Biochemist: The target is the phosphohistidine phosphatase SixA from Gammaproteobacteria.

Target sequence: MVRHLVRGDKVNWAIMRHGEAGRAAIDADRRLTVSGREVVVDHARRLSDTAFHPRTIVSSSLVRARETAALVRETAFPDASMLVDDALVPSGIRQGVIGLLMAQVLGAASDCAQPDILLVSHQPLIGDLVAELTGRLVSVHPGTIVGMMMDMPSEGMSSDQTNNGDSSLTWVID

Starting minibinder sequence: MNDNEPMSREEFEEYMRELRRELGDEADEILRAFRRGYRSFFPEDEESIVNGRFRNMVRIYRQLRQ

Computed backbone of the complex, before any changes:
Amino acid sequence: MVRHLVRGDKVNWAIMRHGEAGRAAIDADRRLTVSGREVVVDHARRLSDTAFHPRTIVSSSLVRARETAALVRETAFPDASMLVDDALVPSGIRQGVIGLLMAQVLGAASDCAQPDILLVSHQPLIGDLVAELTGRLVSVHPGTIVGMMMDMPSEGMSSDQTNNGDSSLTWVID
Amino acid sequence: MNDNEPMSREEFEEYMRELRRELGDEADEILRAFRRGYRSFFPEDEESIVNGRFRNMVRIYRQLRQ
């Protein structure tokens, strides 16, 4: 049974750019630098001081994104599930990201908890997505985390009453 | 991933038959919710595209319920 439709669902989510990465023979294998890891750990600690508490962290398949997600989990949210999804790779598109968010909302119905989710991805997808969803231009550096709130339409509501591609920017950790 | 490929109405009906065997009534509930939510963001996408996006959403949905 899908429970979130009755409440006029609001989804708190965040998207994070992986930390600074070094060089490698194959781009997908680039690993975080020492300073990149330090920034990610710092940002994860600051994130843990907010009301945002992701149950799930999803990263792109690239090594630098997976390393970033692992550091965030280890540092701030050790009970969060970690997943990998190619919707978040550099060539990803906003439709894929919305699919992840909808899956989180629908999948969390059984325990009625608010389904916070953290995504770890790349530029330019993050900047493009934030601009399209919120109308806001945000500087996205390695390790930047952008928090957002998305309204999901309730069952029985007219499709014309929903915001087309609308989300609110709620915070930035930079 | 081929999960994002458009699905014809005929392909989608077969997919939904199998999904209902696995998820029961939940299959149709998540489809209705997905269509409403997805179309609020992407109202111009054709039905075949929406069907393919739904299949991919179900794959993610299963992963998140682990």

Structural biologist: All structures and binding outcomes here are computed predictions, untested by experiment.

Biochemist: What does F42H+L64M do to the binder?

Structural biologist: It is predicted to impair binding. In the starting design, binder Phe42 rests against target Arg94, Gln95 and Ile98, and binder Leu64 against target Gln104. The variant cannot be placed reliably, so its contacts are unknown.

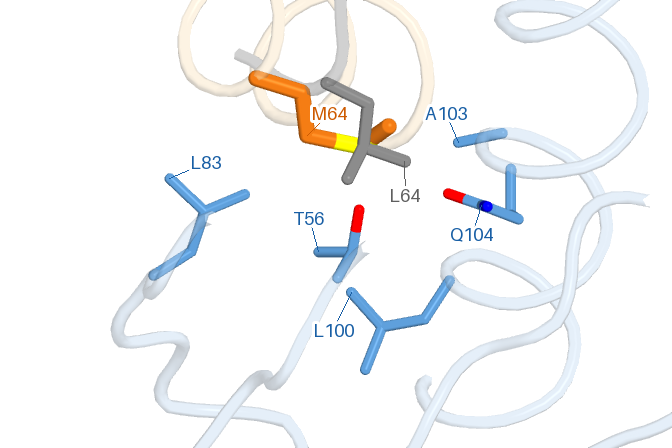
L64M is overlaid on the earlier pose near target Ala103 and Gln104, with the old side chain gray, the new one orange and target residues blue. Only one of the repeated predictions is pictured each time, with dashes for its possible hydrogen bonds; the text counts only contacts that most of the models share.

Biochemist: How about F34L+F42H?

Structural biologist: That comes out far behind the starting design in the prediction. Phe34, in the binder's second helix, normally contacts target Met102. Both substitutions reduce hydrophobic surface, a plausible cost, though no dependable pose confirms it.

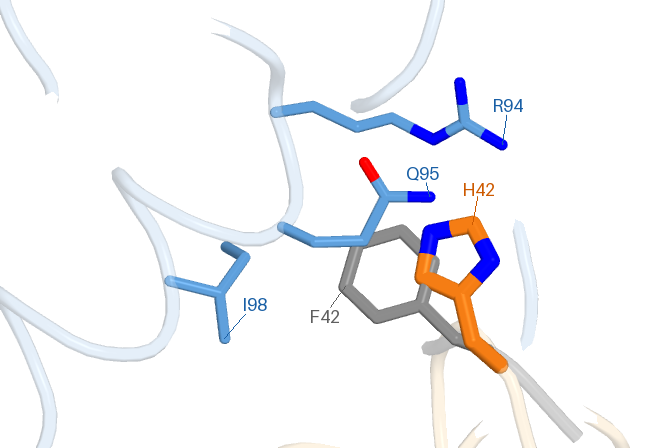
F42H is shown with target Arg94, Gln95 and Ile98.

Biochemist: And F34V+F42S+Y61I?

Structural biologist: It is predicted to diminish binding sharply. The binder gives up the same phenylalanines, plus Tyr61, which lies against target Leu106 and Gly107. Smaller side chains may leave these patches uncovered, but their placement is uncertain.

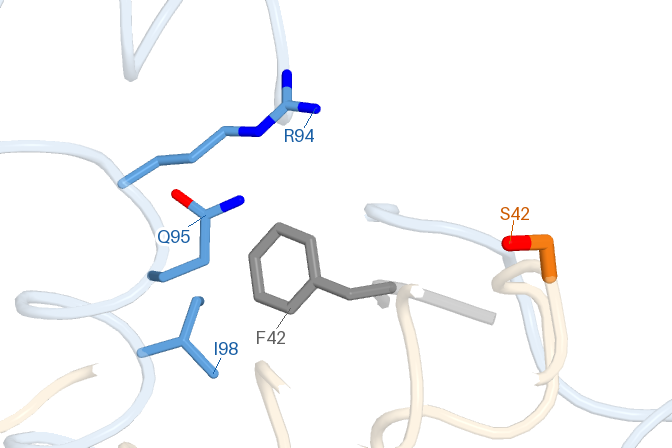
F42S is overlaid on the earlier pose beside target Arg94, Gln95 and Ile98.

Biochemist: What happens with F34V+R36V+D45T?

Structural biologist: This variant comes out behind in the prediction. Binder Arg36 originally lies along target Pro153, Ser154 and Glu155, while binder Asp45 only grazes target Gln95. Valine may be too short to replace arginine or phenylalanine, although the new geometry is unresolved.

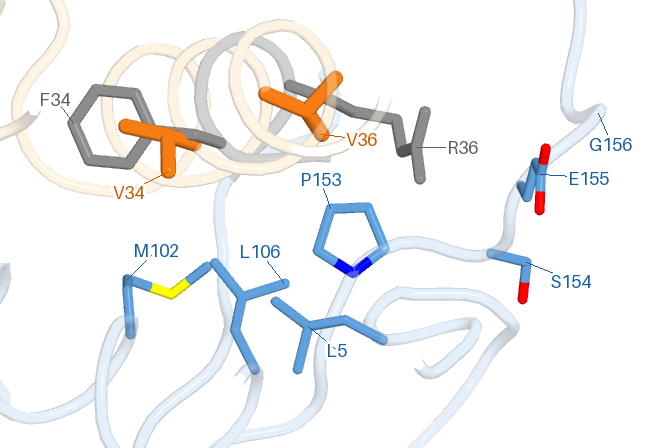
R36V and F34V appear with target Met102, Pro153, Ser154 and Glu155.

Biochemist: How does G37L+F42I fare?

Structural biologist: It is predicted to impair binding severely, and no trustworthy pose emerges. Binder Gly37 has only faint contact with target Met102, Met152 and Pro153. Leucine adds bulk there, but its effect cannot be separated from losing the binder's Phe42 ring.

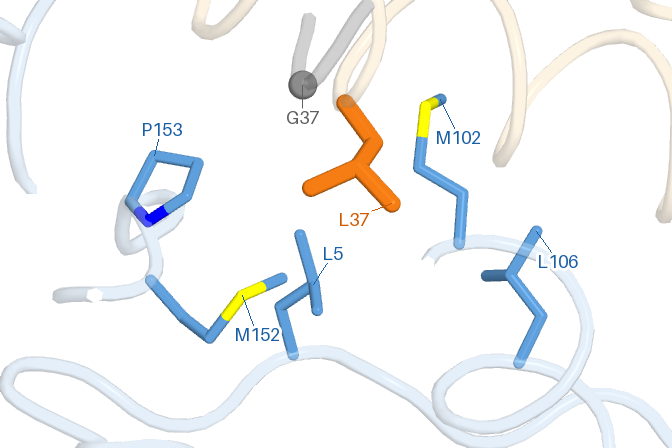
G37L is shown among target Met102, Met152 and Pro153.

Biochemist: What about F34H+L64M?

Structural biologist: The prediction puts it far behind. A polar histidine may suit target Met102 less well than phenylalanine does, and methionine is more flexible than the leucine beside target Gln104. Without a settled pose, either could be responsible.

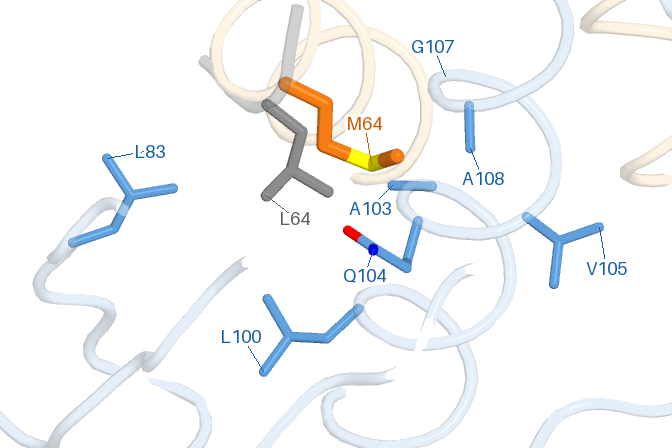
L64M is overlaid on the earlier pose near target Ala103, Gln104 and Gly107.

Biochemist: And P43A alone?

Structural biologist: It is predicted to diminish binding, with the binder's placement uncertain. Binder Pro43 merely brushes target Asn164, so contacts do not explain this. Proline's rigidity might help shape the loop carrying binder Phe42.

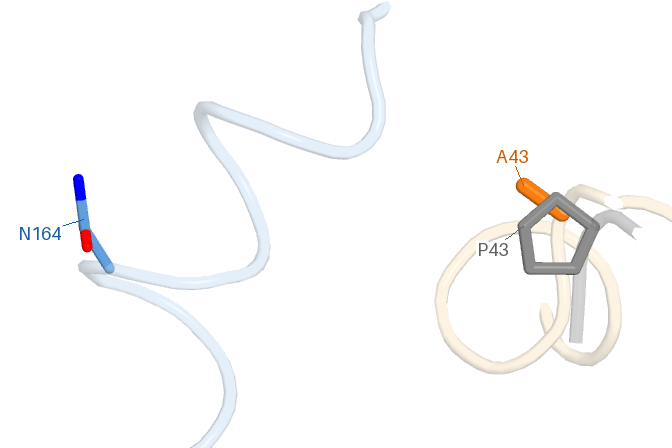
P43A appears beside target Asn164.

Biochemist: What comes of S40M+R53L+Y61S?

Structural biologist: It comes out behind in the prediction, so the starting design remains the running best. Binder Ser40 skims target Pro153 and the loop around Asn163, and binder Arg53 contacts target Gln95. Losing that arginine or the binder's Tyr61 ring could matter, but the new contacts cannot be assigned.

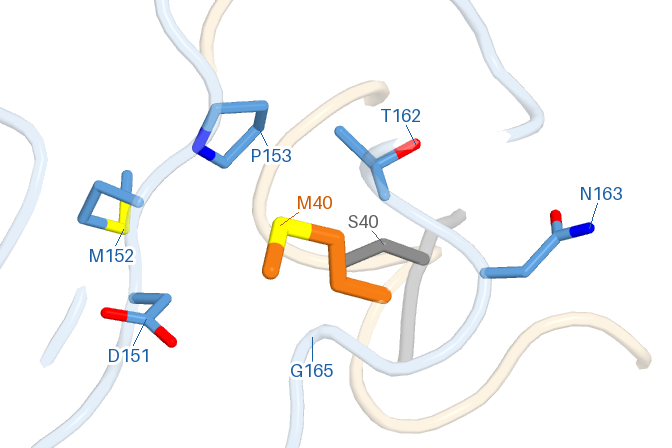
S40M is shown near target Pro153, Thr162, Asn163 and Gly165.

Biochemist: How about G37W+I60F?

Structural biologist: That is predicted to boost binding greatly and becomes the running best. Where glycine offered almost nothing, binder Trp37 packs against target Met102, Val105, Leu106, Met152 and Pro153, and hydrogen-bonds to the Pro153 backbone. In the third helix, binder Phe60 keeps isoleucine's contacts with target Leu100 and Ala103 and also reaches Val58 and Leu83.

Elsewhere, binder Met57 gains target Gly99, while binder Ala33 and Arg36 lose packing against target Leu5 and Pro153, respectively. Both new aromatics probably fill underused hydrophobic space, though this pair cannot apportion the credit.

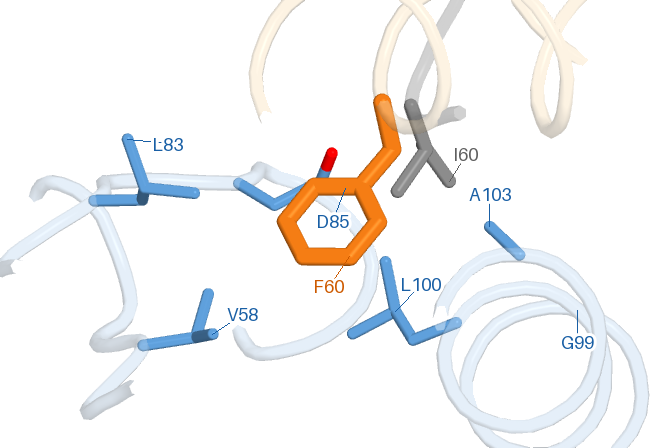
I60F is shown with target Val58, Leu83, Leu100 and Ala103.

Biochemist: On that background, what does M57I+L64R do?

Structural biologist: It is predicted to impair binding heavily. In the running best, binder Met57 covers target Gly99, Ala103 and Leu106, and binder Leu64 meets target Ala103 and Gln104. Branching or charge may fit this largely nonpolar surface poorly, but there is no reliable structure to check.

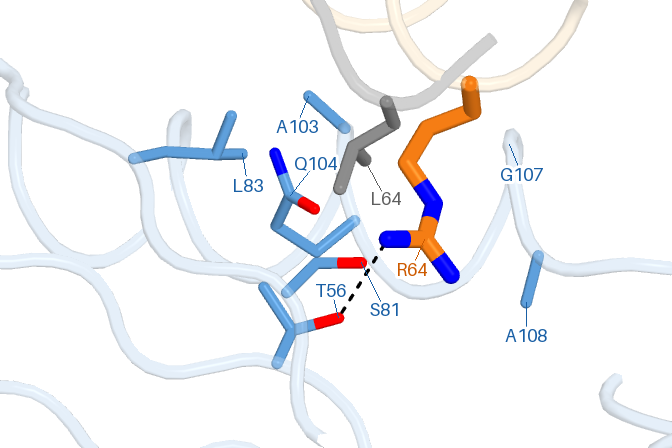
L64R appears near target Ala103, Gln104 and Gly107.

Biochemist: And E26D+F34M+F41M?

Structural biologist: It comes out far behind in the prediction, and the binder shifts. Binder Met41 keeps phenylalanine's contacts with target Ile98 and Met102 but trades Met150 and Gly165 for Asn164. Binder Met34 adds target Leu106, and binder Asp26 grazes target Met1, where glutamate had no steady partner. Meanwhile, binder Arg36 and Met57 lose packing against target Glu155 and Leu106, respectively. Flexible methionines may seat the helix less firmly than rings do.

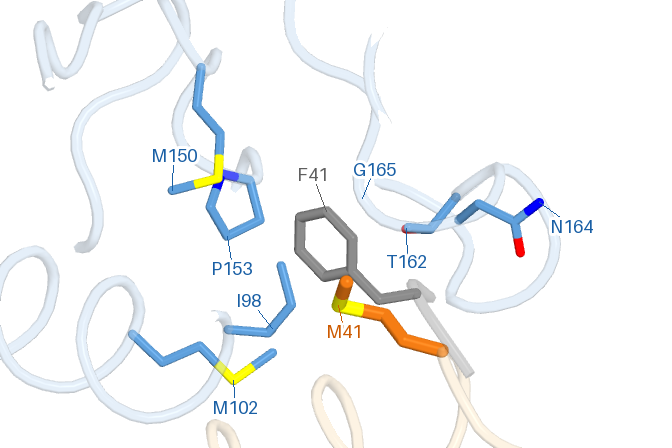
F41M is shown with target Ile98, Met102, Met150 and Asn164.

Biochemist: Where does E26A+P43F+M57Q land?

Structural biologist: Far behind in the prediction, with no convincing placement. Binder Glu26 and Pro43 have no steady target contacts in the running best. Putting polar glutamine near target Ala103 and Leu106 could be costly, as could removing the loop proline again.

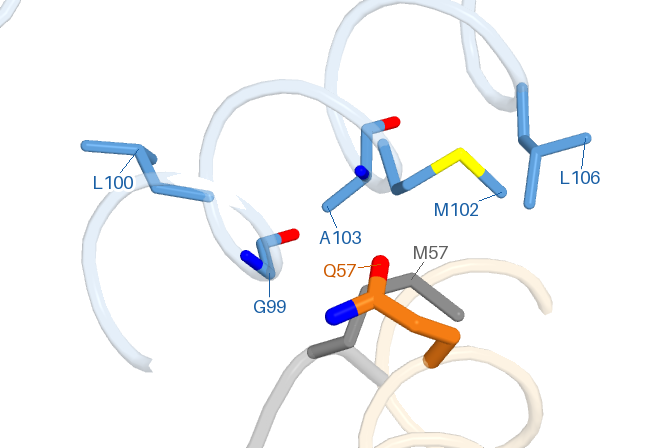
M57Q appears with target Gly99, Ala103 and Leu106.

Biochemist: What about F60L by itself?

Structural biologist: It is predicted to diminish binding greatly. Binder Leu60 still touches target Leu100 and Ala103 and picks up Asp85, but loses Val58 and Leu83. New contacts from binder Glu26 and Ile30 to target Val2 do not compensate. This isolates phenylalanine's value, which probably lies in a reach that both leucine and isoleucine lack.

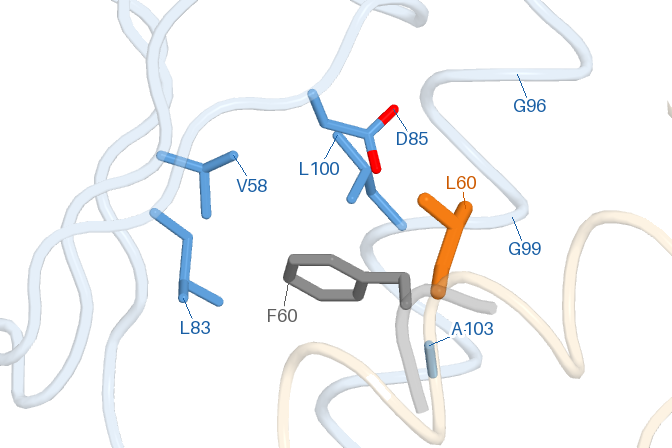
F60L is shown among target Val58, Leu83, Asp85 and Leu100.

Biochemist: And L64Y?

Structural biologist: That substitution is predicted to impair binding markedly. Binder Tyr64 keeps leucine's contact with target Gln104 but exchanges Ala103 for Gly107, and binder Ile30 loses target Leu106. The larger ring may not fit where leucine sits.

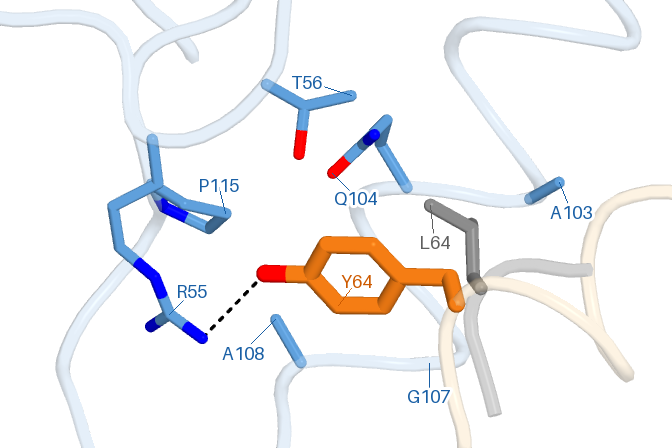
L64Y appears beside target Ala103, Gln104 and Gly107.

Biochemist: What does N56R do?

Structural biologist: It is predicted to improve binding and joins the running best. Asn56, in the binder's third helix, has no steady partner, whereas arginine forms a salt bridge with target Asp85. Its length and positive charge likely let it use an acidic group beside the hydrophobic patch.

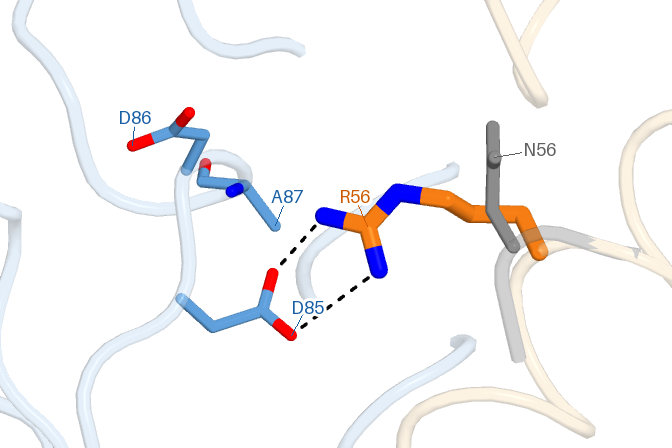
N56R is shown with target Asp85, Asp86 and Ala87.

Biochemist: How does S40Y+F41Y+Y61F compare?

Structural biologist: It comes out ahead in the prediction, and all three substitutions carry forward. Binder Tyr41 keeps target Met150, gives up Ile98, Met102, Met152 and Gly165, and gains Leu133 and a hydrogen bond to the Asp151 backbone. Binder Tyr40 still contacts target Pro153, and binder Phe61 still covers target Leu106 and Gly107. Binder Arg36 also gains a hydrogen bond to the backbone of target Leu5. The new polar bonds may explain the gain, but no substitution is isolated.

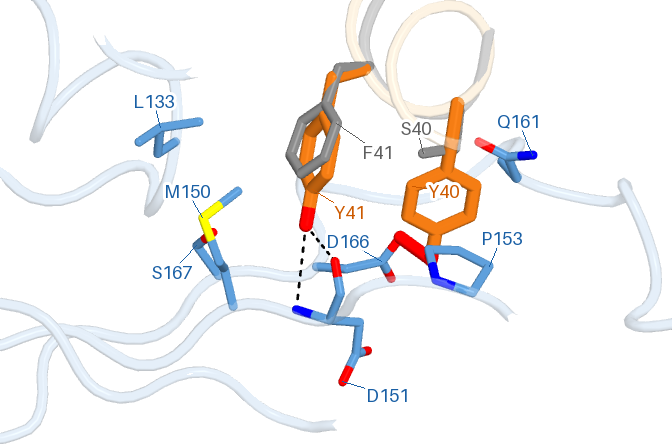
F41Y and S40Y appear with target Leu133, Met150, Asp151 and Pro153.

Biochemist: What happens with R36W+Y41Q?

Structural biologist: It is predicted to diminish binding substantially. Binder Trp36 still lies along the target loop but lacks arginine's salt bridge to target Glu155 and its backbone hydrogen bonds to Leu5 and Pro153. Binder Gln41 scarcely reaches the target, losing tyrosine's packing and bond to target Asp151. Binder Trp37 also loses target Val105 and Leu106. Bulk apparently cannot replace well-placed polar groups, though either substitution could dominate.

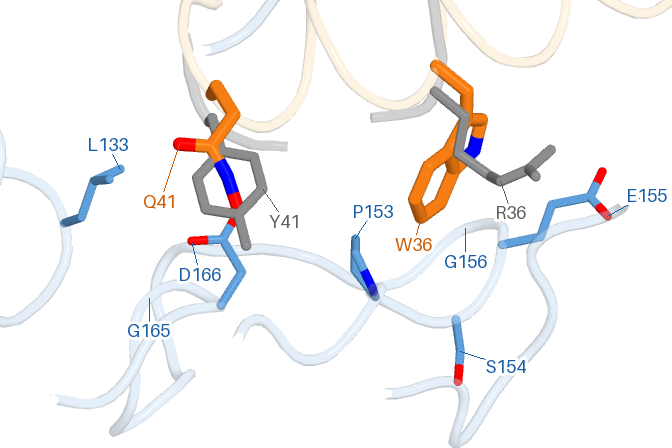
R36W and Y41Q are shown near target Leu133, Pro153 and Glu155.

Biochemist: And Y40E+F42Y?

Structural biologist: This pair comes out far behind in the prediction. Binder Tyr42 gains a hydrogen bond to target Glu132 but loses Arg94. Binder Glu40 keeps target Pro153, though its charge may be unwelcome near an acidic loop. Binder Ile30 and Trp37 lose target Leu106, and binder Arg36 loses its bond to target Leu5. A new hydrogen bond need not offset losses elsewhere.

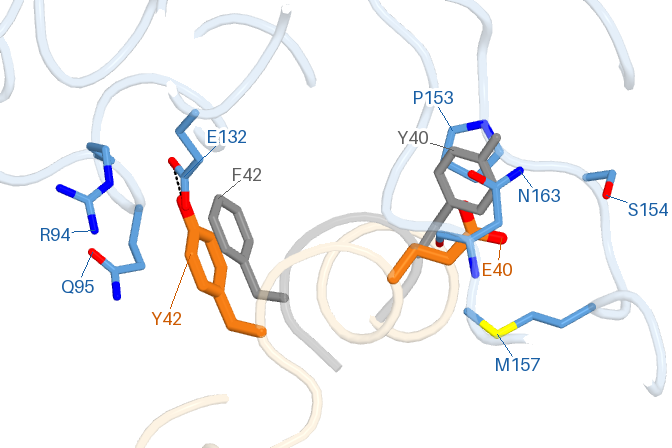
Y40E and F42Y appear with target Arg94, Gln95, Glu132 and Pro153.

Biochemist: Which design is best overall?

Structural biologist: The one carrying G37W+S40Y+F41Y+N56R+I60F+Y61F. It comes out far ahead of the start in the prediction, with a confidently modelled interface.

Final sequence: MNDNEPMSREEFEEYMRELRRELGDEADEILRAFRRWYRYYFPEDEESIVNGRFRRMVRFFRQLRQ

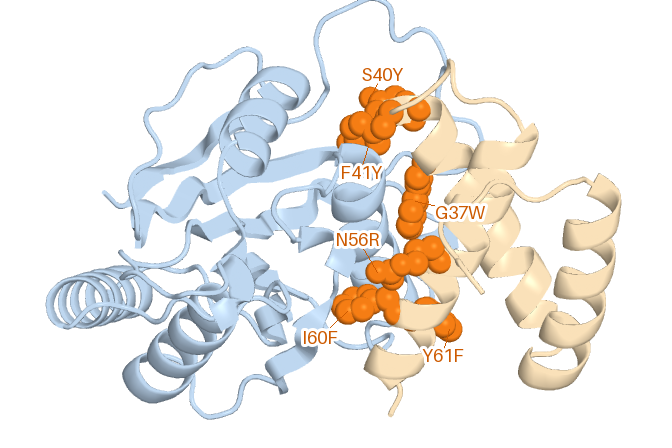
The final complex shows the target in pale blue and the binder in pale orange, with substituted side chains as orange spheres.

Biochemist: So what does this target want from a binder?

Structural biologist: The predictions favor large aromatics on its hydrophobic patches: binder Trp37 against target Met102, Leu106 and Met152, and binder Phe60 reaching target Val58 and Leu83. Around these, they favor matched polar groups, with binder Arg56 pairing with target Asp85, binder Arg36 with target Glu155, and binder Tyr41 with the backbone of target Asp151.

On the binder, they also favor keeping Phe34, Phe42, Met57 and a ring at position 61, although that evidence comes from combined substitutions. Single substitutions argue against shrinking Phe60 to leucine, enlarging Leu64 to tyrosine or replacing Pro43 with alanine. Added bulk appears to pay where nonpolar surface is within reach and there is room to fill.